# Fitting an antibody to a Roadblock/LAMTOR2 domain

How can an antibody cover oily side chains when charged groups and exposed backbone lie right beside them? Burying the oily parts is favorable, but any polar group that loses its water needs a new partner. That is the problem posed by this site on a Roadblock/LAMTOR2 domain-containing protein from Nitrososphaerota, where helices, strands and loops meet.

Target sequence: MAAKKKIDLLEIVQKIINLDSKMRFAAIIDPKGNIREAIMKTGKTSLKSQREEEHFCKQVAQRRSMRKEFDKSLGKVRYVHVEREKVSQMVVYARRNIIYFTMEPEMPINTKIRLITKIKKFTTDL

The starting antibody Fv: VH: QVQLVQSGAEVKKPGSSVKVSCKASGYNKTSGYLSWVRQAPGQGLEYLGYIYPSSGNTNYNEKFKGRVTITADKSTSTAYMELSSLRSEDTAVYYCARLVYSEESSDYRAVWGQGTMVTVSS VL: DVVMTQSPLSLPVTLGQPASISCRSSQSLEFSKDNTRLNWFQQRPGQSPRRLIYKVSNRDSGVPDRFSGSGSGTDFTLKISRVEAEDVGVYYCMQSAYDTATFGQGTKLEIK

This is the structural model for those sequences.
Amino acid sequence: MAAKKKIDLLEIVQKIINLDSKMRFAAIIDPKGNIREAIMKTGKTSLKSQREEEHFCKQVAQRRSMRKEFDKSLGKVRYVHVEREKVSQMVVYARRNIIYFTMEPEMPINTKIRLITKIKKFTTDL
Amino acid sequence: QVQLVQSGAEVKKPGSSVKVSCKASGYNKTSGYLSWVRQAPGQGLEYLGYIYPSSGNTNYNEKFKGRVTITADKSTSTAYMELSSLRSEDTAVYYCARLVYSEESSDYRAVWGQGTMVTVSS
Amino acid sequence: DVVMTQSPLSLPVTLGQPASISCRSSQSLEFSKDNTRLNWFQQRPGQSPRRLIYKVSNRDSGVPDRFSGSGSGTDFTLKISRVEAEDVGVYYCMQSAYDTATFGQGTKLEIK
């Protein structure tokens, strides 16, 4: 593969975090589960310790691999949405990377779905 | 290359307002945030706030809330910072700044405007 | 707002000696050990600020290796191993881990 222009990952996470005032955190996670780039909304704090966040990101990568095993029978995953009492967690699978972002649980569900759809469109080739 | 060009120096009376402009080439192709900072004579940098021009989202340093307004005009690639109820301690050089990704160097570079001196005196 | 606090605010140093500047944030900047957007800027007299260090410890292009950064979580340090005359100026830490970028108050480095 010829070398391609380096994608501005910071611009991507900034775009995600600026889609709605109730966004909390956005990260781009590589296939090994390492965070390549991340940003937090001002006024929010991480709900996980650093060690917990790293472990969670490894699990996110592992879960993508496990889910791919059913792609032939079920089709590809469109997105993953986990609704927790303190946070809504979203995962979108890009070409190589995993887009992880969180929002406040009180955000209306239709707004959450609209945001997932928008994010998917501009992250597909990552 | 991204360049930030600011409006010229201003002399203002206490109680008035000032509006400083910052015009960018390639503004909408970079990190997205545009920040305003100031530097009073002999002092350090003081953050005023930012705007994310694509959404119009702003955030202001709490010290300046109620006095500062940051706006952007995407059609002209120009951002503005307005500071009201001016006092003598607002005398400073005002800068706009942003991070820009350079494909040639494969890293992020800070780009600053040339600065706009605002002098507040009776 | 994420408050960045620098120490000391004034740093007179003898030429050739080391210098150390501390920066503390009011909130953790660290989401993983490899992704902490804590930056250091240098402003020489009469010039616009220049970035020296990004993501805690990475020197920007053209920055001498006598400058180094370290730290984690909320506590960060900029070191100059041997201060030279051209190092006179004001040094700022800045965080961009949150969507609001914020600066420390600055540390004025002078040759005594």
């Amino acid at each position: 593969m010829a070398a391609k222009k380096k994608i501005d990952l910071l611009e991507i996470v900034q775009k995600i975090i600026n889609l709605d005032s109730k966004m909390r955190f956005a990260a781009i996670i590589d296939p090994k589960g390492n965070i390549r780039e991340a940003i937090m909304k001002t006024g929010k704090t991480s709900l996980k310790s650093q060690r917990e966040e790293e472990h969670f990101c490894k699990q996110v990568a592992q879960r993508r691999s496990m889910r791919k095993e059913f792609d032939k029978s079920l089709g590809k995953v469109r997105y993953v949405h986990v609704e927790r009492e303190k946070v809504s967690q979203m995962v979108v699978y890009a070409r190589r990377n995993i887009i992880y972002f969180t929002m406040e649980p009180e955000m209306p569900i239709n707004t959450k779905i609209r945001l997932i759809t928008k994010i998917k469109k501009f992250t597909t080739d990552l | 290359q991204v360049q930030l060009v600011q409006s010229g120096a201003e002399v203002k009376k206490p109680g008035s307002s000032v509006k400083v402009s910052c015009k960018a080439s390639g503004y909408n192709k970079t990190s997205g945030y545009l920040s305003w900072v100031r530097q009073a004579p002999g002092q350090g940098l003081e953050y005023l706030g930012y705007i994310y021009p694509s959404s119009g989202n702003t955030n202001y340093n709490e010290k300046f809330k109620g006095r500062v307004t940051i706006t952007a005009d995407k059609s002209t690639s120009t951002a503005y910072m307005e500071l009201s109820s001016l006092r003598s301690e607002d005398t400073a050089v005002y800068y706009c700044a942003r991070l820009v990704y350079s494909e040639e160097s494969s890293d992020y570079r800070a780009v600053w405007g040339q600065g706009t001196m605002v002098t507040v005196s009776s | 707002d994420v408050v960045m606090t620098q120490s000391p605010l004034s740093l007179p140093v003898t030429l050739g000696q080391p210098a150390s500047i501390s920066c503390r944030s009011s909130q953790s900047l660290e989401f993983s050990k490899d992704n902490t957007r804590l930056n250091w800027f240098q402003q020489r007299p009469g010039q616009s600020p220049r970035r020296l260090i990004y993501k805690v410890s990475n020197r920007d292009s053209g920055v001498p290796d006598r400058f180094s950064g370290s730290g984690s979580g909320t506590d960060f340090t900029l070191k100059i191993s041997r201060v030279e005359a051209e190092d006179v100026g004001v040094y700022y830490c800045m965080q961009s881990a949150y969507d609001t970028a914020t600066f420390g108050q600055g540390t004025k480095l002078e040759i005594k």

All structures and binding effects described here are computed, and none is measured. Antibody residues carry H: for the heavy chain or L: for the light chain, while target residues have no prefix. Numbering runs sequentially along each chain. Each design is made from, and compared with, the best design so far.

## The light-chain loops and their heavy-chain neighbors

What does L:D99P do in CDR-L3? The design is predicted to bind more weakly than the start. The aspartate pairs backbone to backbone with M40, forms a salt bridge with K41 and hydrogen-bonds to T42. The variant has no reliable pose, so the cause is an inference: proline lacks a backbone NH and restricts the loop, which may spoil that pairing.

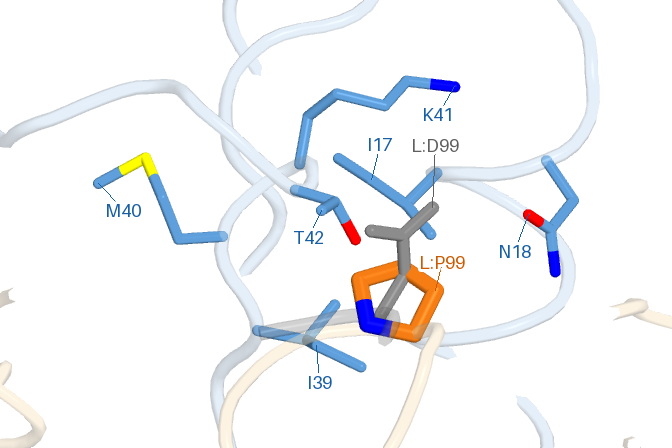
L:D99P near I39, M40, K41 and T42, with the old side chain gray, the new one orange and target residues blue. The close-ups each come from a single predicted structure, whose polar contacts are dashed; a bond that most other predictions lack is treated as absent in the text.

How does L:K33E fare in CDR-L1? It is predicted to bind more weakly, and the start stays. L:K33 uses its backbone to hydrogen-bond to E54 on a target helix. Glutamate could make the same bond, but would bring negative charge near an acid. Repulsion is plausible, although the variant cannot be placed with confidence.

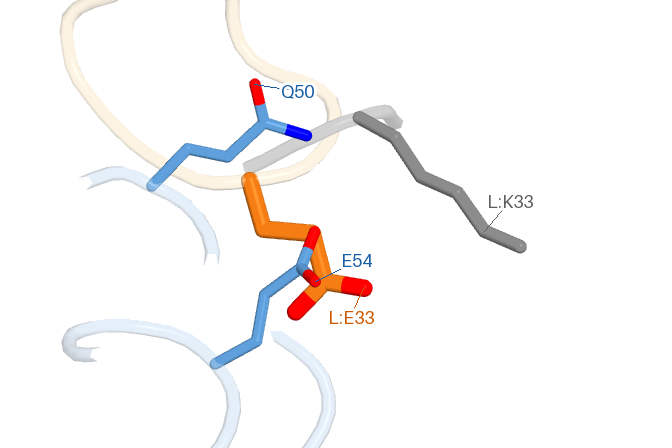
L:K33E laid onto the earlier pose, beside Q50 and E54.

What follows from H:Y33L + H:Y101F + L:R37D? Together they are predicted to bind more weakly. In the start, H:Y33 lies against Q14 and hydrogen-bonds to N18, H:Y101 rests on K6 and D8, and L:R37 forms a salt bridge with E37. The swaps remove both hydroxyls and put an acid opposite E37. The new contacts are uncertain, and no single swap can take the blame.

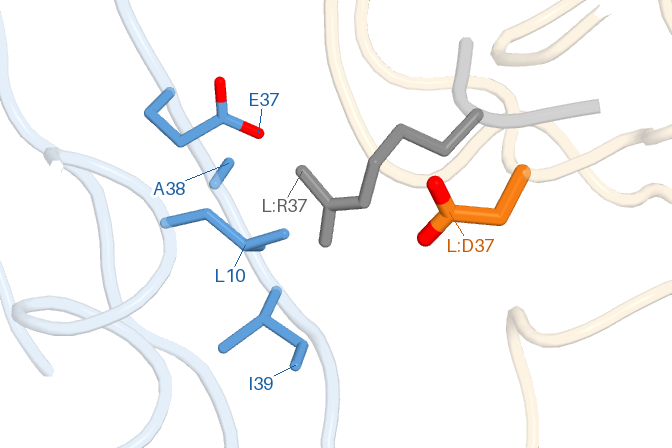
L:R37D laid onto the earlier pose, with L10, E37, A38 and I39.

What about L:Y98W in CDR-L3? Tryptophan is predicted to bind more weakly. The tyrosine sits against M40 and T42, where a target strand runs into a loop. A larger ring may fit that corner poorly, but there is no dependable pose to confirm this.

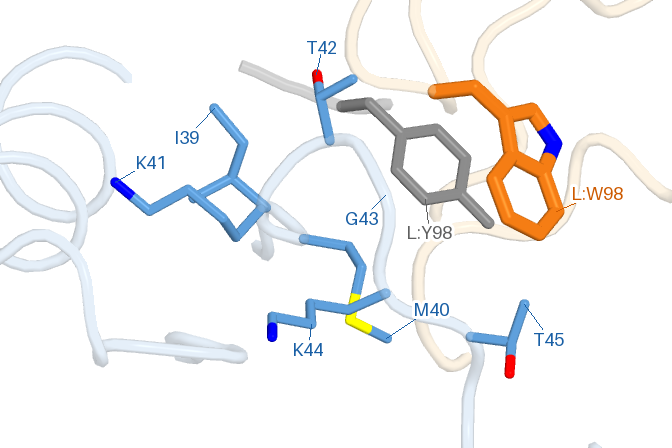
L:Y98W laid onto the earlier pose, along I39 through T45.

How does the site respond to L:F31M in CDR-L1? The design is predicted to bind more weakly, so the start remains the best design so far. Phenylalanine covers the hydrophobic strand residues F25 and M40. Where methionine would settle is unclear. It is also oily, but its flexible chain may cover this patch less well than a flat, rigid ring.

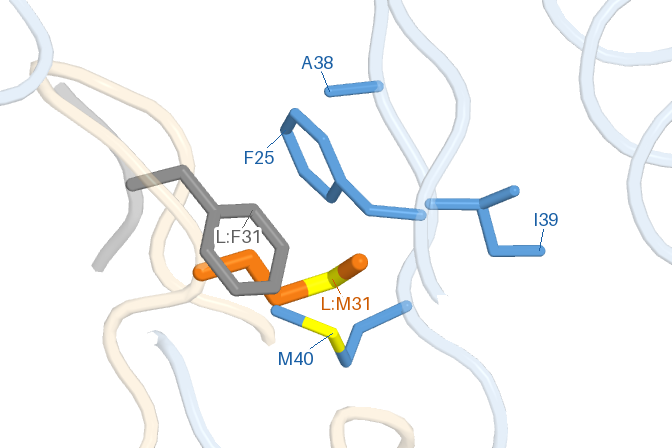
L:F31M laid onto the earlier pose, near F25 and M40.

And L:E30Q, next door? This design is predicted to bind far more tightly and becomes the best design so far. Glutamate only rests against Q50, whereas glutamine keeps that contact and adds a hydrogen bond. A neutral amide can both donate and accept, and probably costs less to bury near the acidic E53 and E54. The predicted gain comes despite losses elsewhere, including the hydrogen bonds from H:Y33 to N18 and from H:Y108 to the L10 backbone.

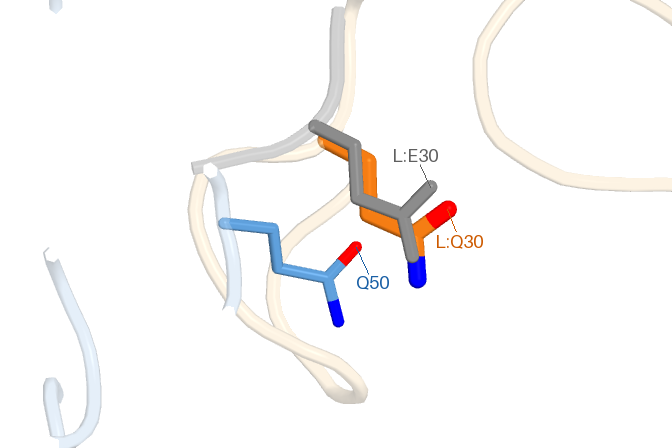
L:E30Q beside Q50.

## The heavy-chain loops and CDR-L3

What does H:Y101D do in CDR-H3? It is predicted to bind far more weakly and is dropped. In the best design so far, this tyrosine no longer holds a consistent contact, but aspartate lands close to the like-charged D8. The pose shifts, and L:R37 loses its hydrogen bond to the A38 backbone. Repulsion is the likely cause, which suggests that even an idle position must suit the charges around it.

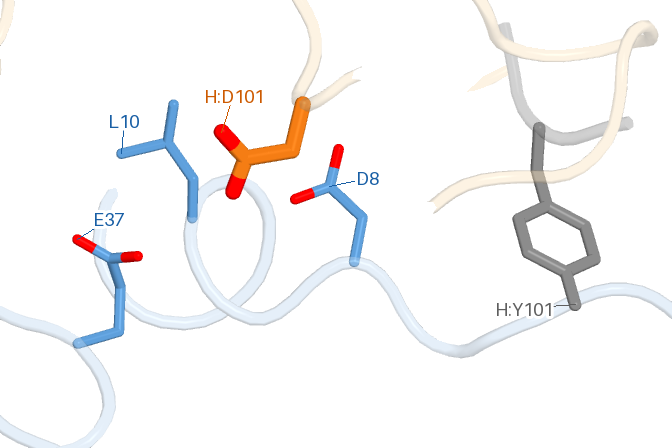
H:Y101D with D8, L10 and E37, the old binder laid onto the new pose.

How does L:T100P fare in CDR-L3? The design is predicted to bind far more weakly. Threonine lies against T42 and hydrogen-bonds to it through its own backbone. No trustworthy pose emerges with proline, whose ring may remove the needed NH or bend the loop away.

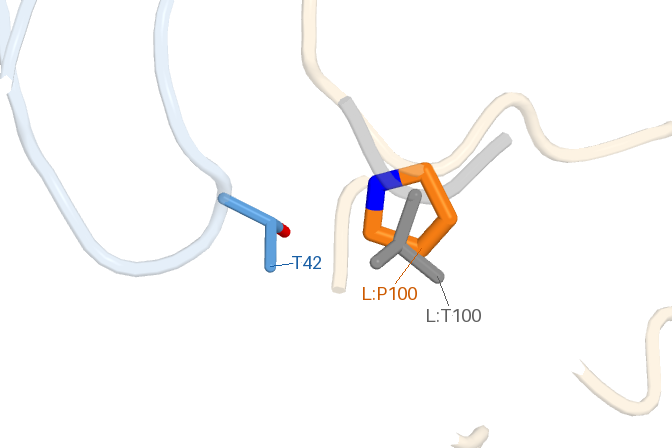
L:T100P beside T42.

What comes of H:S54Q in CDR-H2? Glutamine is predicted to bind more weakly, so serine stays. Serine grazes E11, while glutamine grazes K15 on the same helix. The hydrogen bonds from H:Y33 to N18 and from H:Y108 to L10 even return, so the contacts do not explain this result.

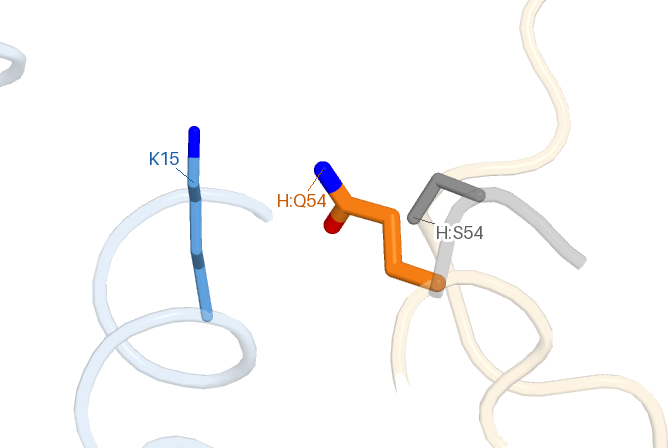
H:S54Q near K15, the old binder laid onto the new pose.

What does L:D99T do in CDR-L3? It is predicted to bind far more tightly and is carried forward with L:E30Q. Threonine gives up the salt bridge to K41, yet still nestles against I17, I39 and K41 and keeps the hydrogen bonds with M40 and T42. Its backbone gains a bond to T42, and L:N35 gains one to E37. Taken with the proline result, this suggests that the position needs an ordinary backbone and a small polar side chain, with charge perhaps costly beside the isoleucines.

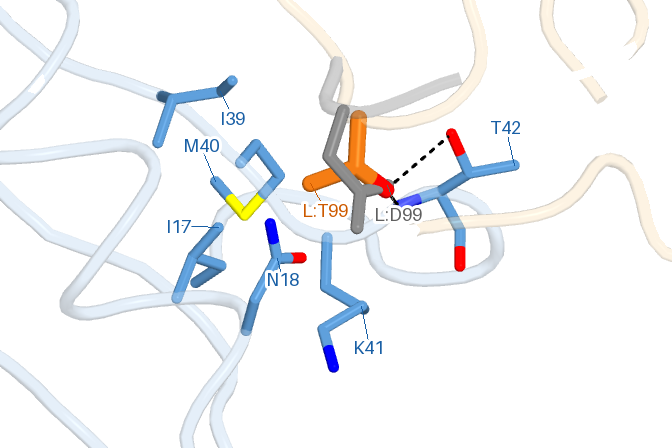
L:D99T among I17, I39, M40, K41 and T42.

## Between the Q14 helix and the E37 strand

What follows from H:Y52D + L:R37I + L:S96F? The combination is predicted to bind far more weakly and is set aside. H:Y52 lies along E11 and Q14, hydrogen-bonding to each, whereas aspartate only brushes K15. L:I37 still touches L10 but loses arginine's bonds to E37 and A38. L:S96 scarcely reaches I39, while phenylalanine leans on L10 and Q14. The added packing seems not to repay the lost polar contacts, though the swaps cannot be separated here.

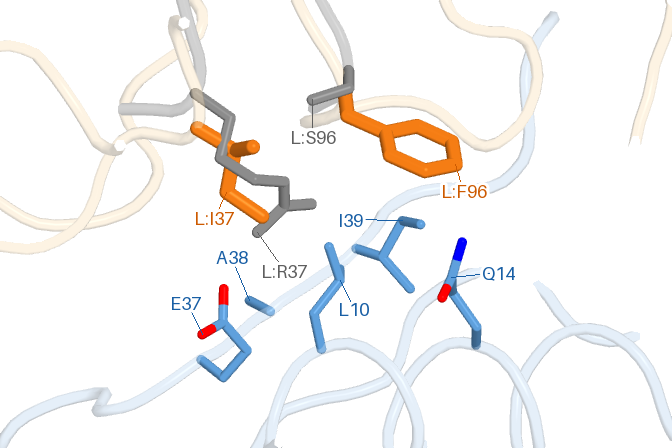
L:R37I + L:S96F with L10, Q14, E37, A38 and I39.

How does H:V100L fare in CDR-H3? Leucine is predicted to bind more weakly, and valine stays. Valine has no lasting contact, while the longer leucine just reaches L10 and Q14. Elsewhere, H:Y50 gains a hydrogen bond to Q14, but L:R37 loses its bond to A38 and L:K55 its salt bridge with E37. These and other rearrangements may cost more than the extra reach earns.

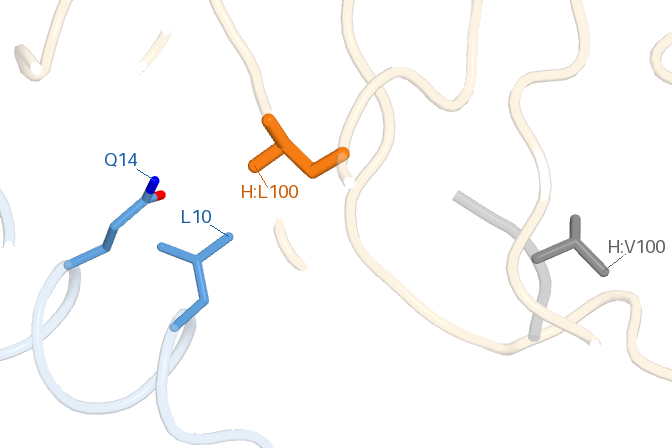
H:V100L near L10 and Q14, the old binder laid onto the new pose.

What about H:E103S in the same loop? It is predicted to bind about as tightly, and the best design so far is unchanged. Glutamate has no stable partner, and serine only skims R36 and E37, while L:R37 slips off L10. Such light contacts apparently add up to little.

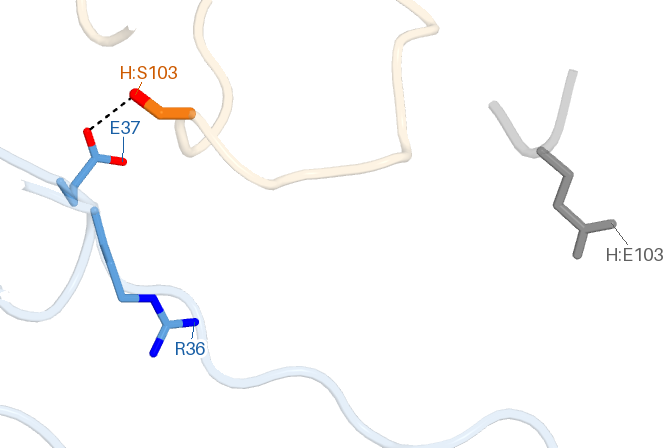
H:E103S near R36 and E37, the old binder laid onto the new pose.

What does L:T100P do now that L:T99 precedes it? Again the design is predicted to bind far more weakly. L:T100 still touches T42 and bonds to it through the backbone, and the proline variant again cannot be placed reliably. The requirement appears to hold with either neighbor.

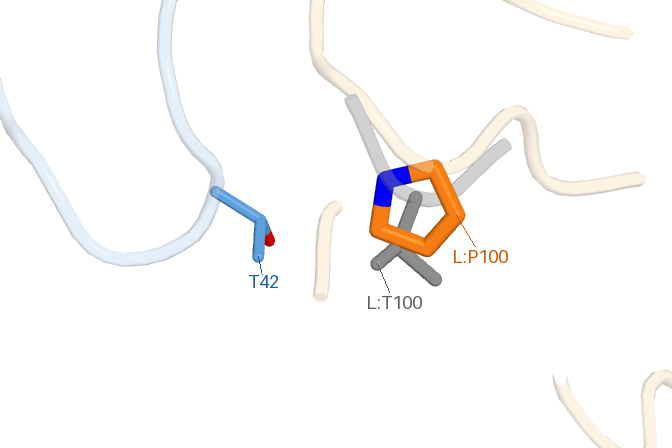
L:T100P next to T42.

What comes of H:Y33S + H:V100L + H:E103S? This design is predicted to bind more tightly, and all three swaps are kept. In CDR-H1, H:S33 gives up tyrosine's contact with Q14, while H:L100 lightly touches L10 and Q14. H:S103 now hydrogen-bonds to E37 through both backbone and side chain. H:S102 also bonds to E37, H:E104 meets R36, and H:Y50 bonds to Q14, although L:N35 and L:K55 let go of E37.

Neither CDR-H3 swap helps alone. Removing the bulky tyrosine may let that loop settle with its hydroxyls around the E37 carboxylate, but H:Y33S is not tested by itself, so the credit belongs to the combination.

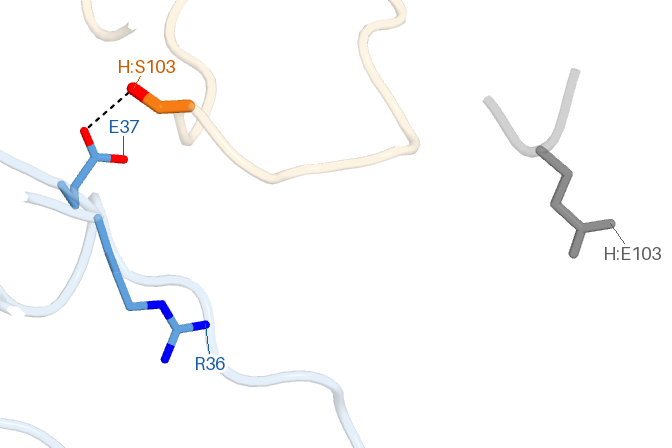
H:E103S with R36 and E37, the old binder laid onto the new pose.

What does L:R37I do as a single swap in CDR-L1? It is predicted to bind more weakly, so arginine stays. Arginine forms a salt bridge with E37 and a hydrogen bond to the A38 backbone, while isoleucine makes no persistent contact. H:S103 gains a bond to the R36 backbone, which apparently cannot replace a long, positive donor reaching this strand.

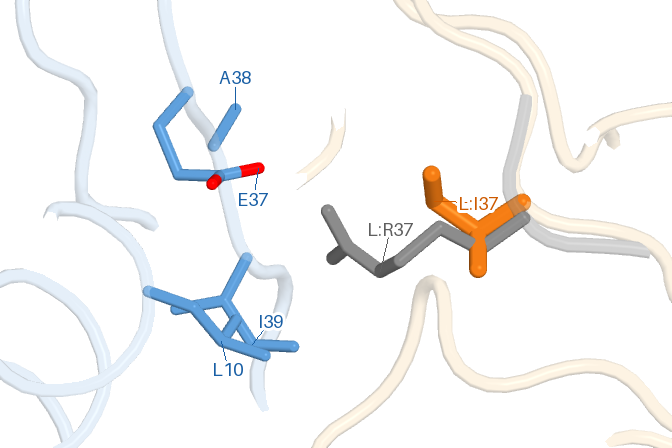
L:R37I with L10, E37, A38 and I39.

How does H:Y50R fare in CDR-H2? Predicted binding is essentially unchanged, and tyrosine is retained. Tyrosine rests against Q14 and hydrogen-bonds to Q14 and N18, whereas arginine keeps only the bond to Q14. Meanwhile L:Q30 regains its bond to Q50 and L:T99 its contact with I39, which may balance the loss.

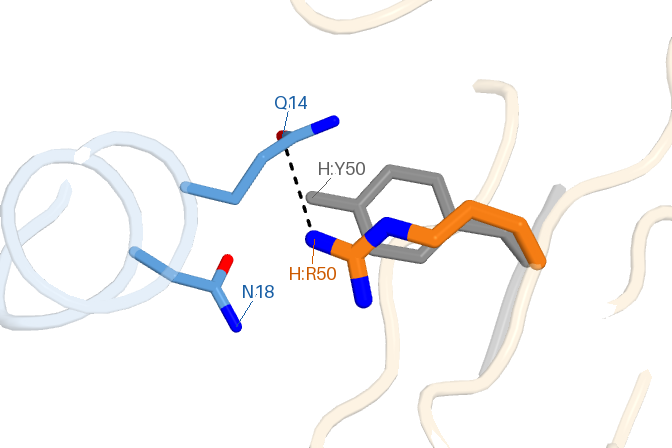
H:Y50R beside Q14 and N18.

## The whole interface

The best design overall carries H:Y33S + H:V100L + H:E103S + L:E30Q + L:D99T. It is predicted to bind far more tightly than the start, with a confidently modelled interface.

Its sequence: VH: QVQLVQSGAEVKKPGSSVKVSCKASGYNKTSGSLSWVRQAPGQGLEYLGYIYPSSGNTNYNEKFKGRVTITADKSTSTAYMELSSLRSEDTAVYYCARLLYSSESSDYRAVWGQGTMVTVSS VL: DVVMTQSPLSLPVTLGQPASISCRSSQSLQFSKDNTRLNWFQQRPGQSPRRLIYKVSNRDSGVPDRFSGSGSGTDFTLKISRVEAEDVGVYYCMQSAYTTATFGQGTKLEIK

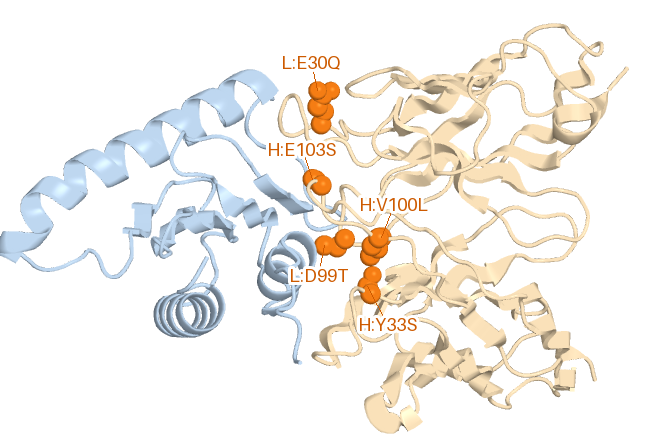
The final complex, with the target pale blue, the binder pale orange and side chains that differ from the start as orange spheres.

The predictions favor a binder whose CDR-L3 follows the target from M40 to T42 with backbone hydrogen bonds, from L:A97 through L:T100. Tyrosine suits L:98, and a small, neutral hydroxyl side chain suits L:99. In CDR-L1 they favor a neutral amide at L:30 facing Q50, an aromatic ring at L:31 over F25 and M40, and arginine at L:37 reaching E37 and A38.

On the heavy chain, the favored design brings H:S102 and H:S103 to E37, in combination with a small residue at H:33 and leucine at H:100. CDR-H2 meets E11, Q14 and N18 with rings and hydrogen-bonding groups, and H:50 accepts tyrosine or arginine.

The predictions argue against proline at L:99 or L:100, acids at L:33 and H:101 near E54 and D8, a larger ring at L:98, glutamine at H:54, and trading L:R37 for an oily side chain.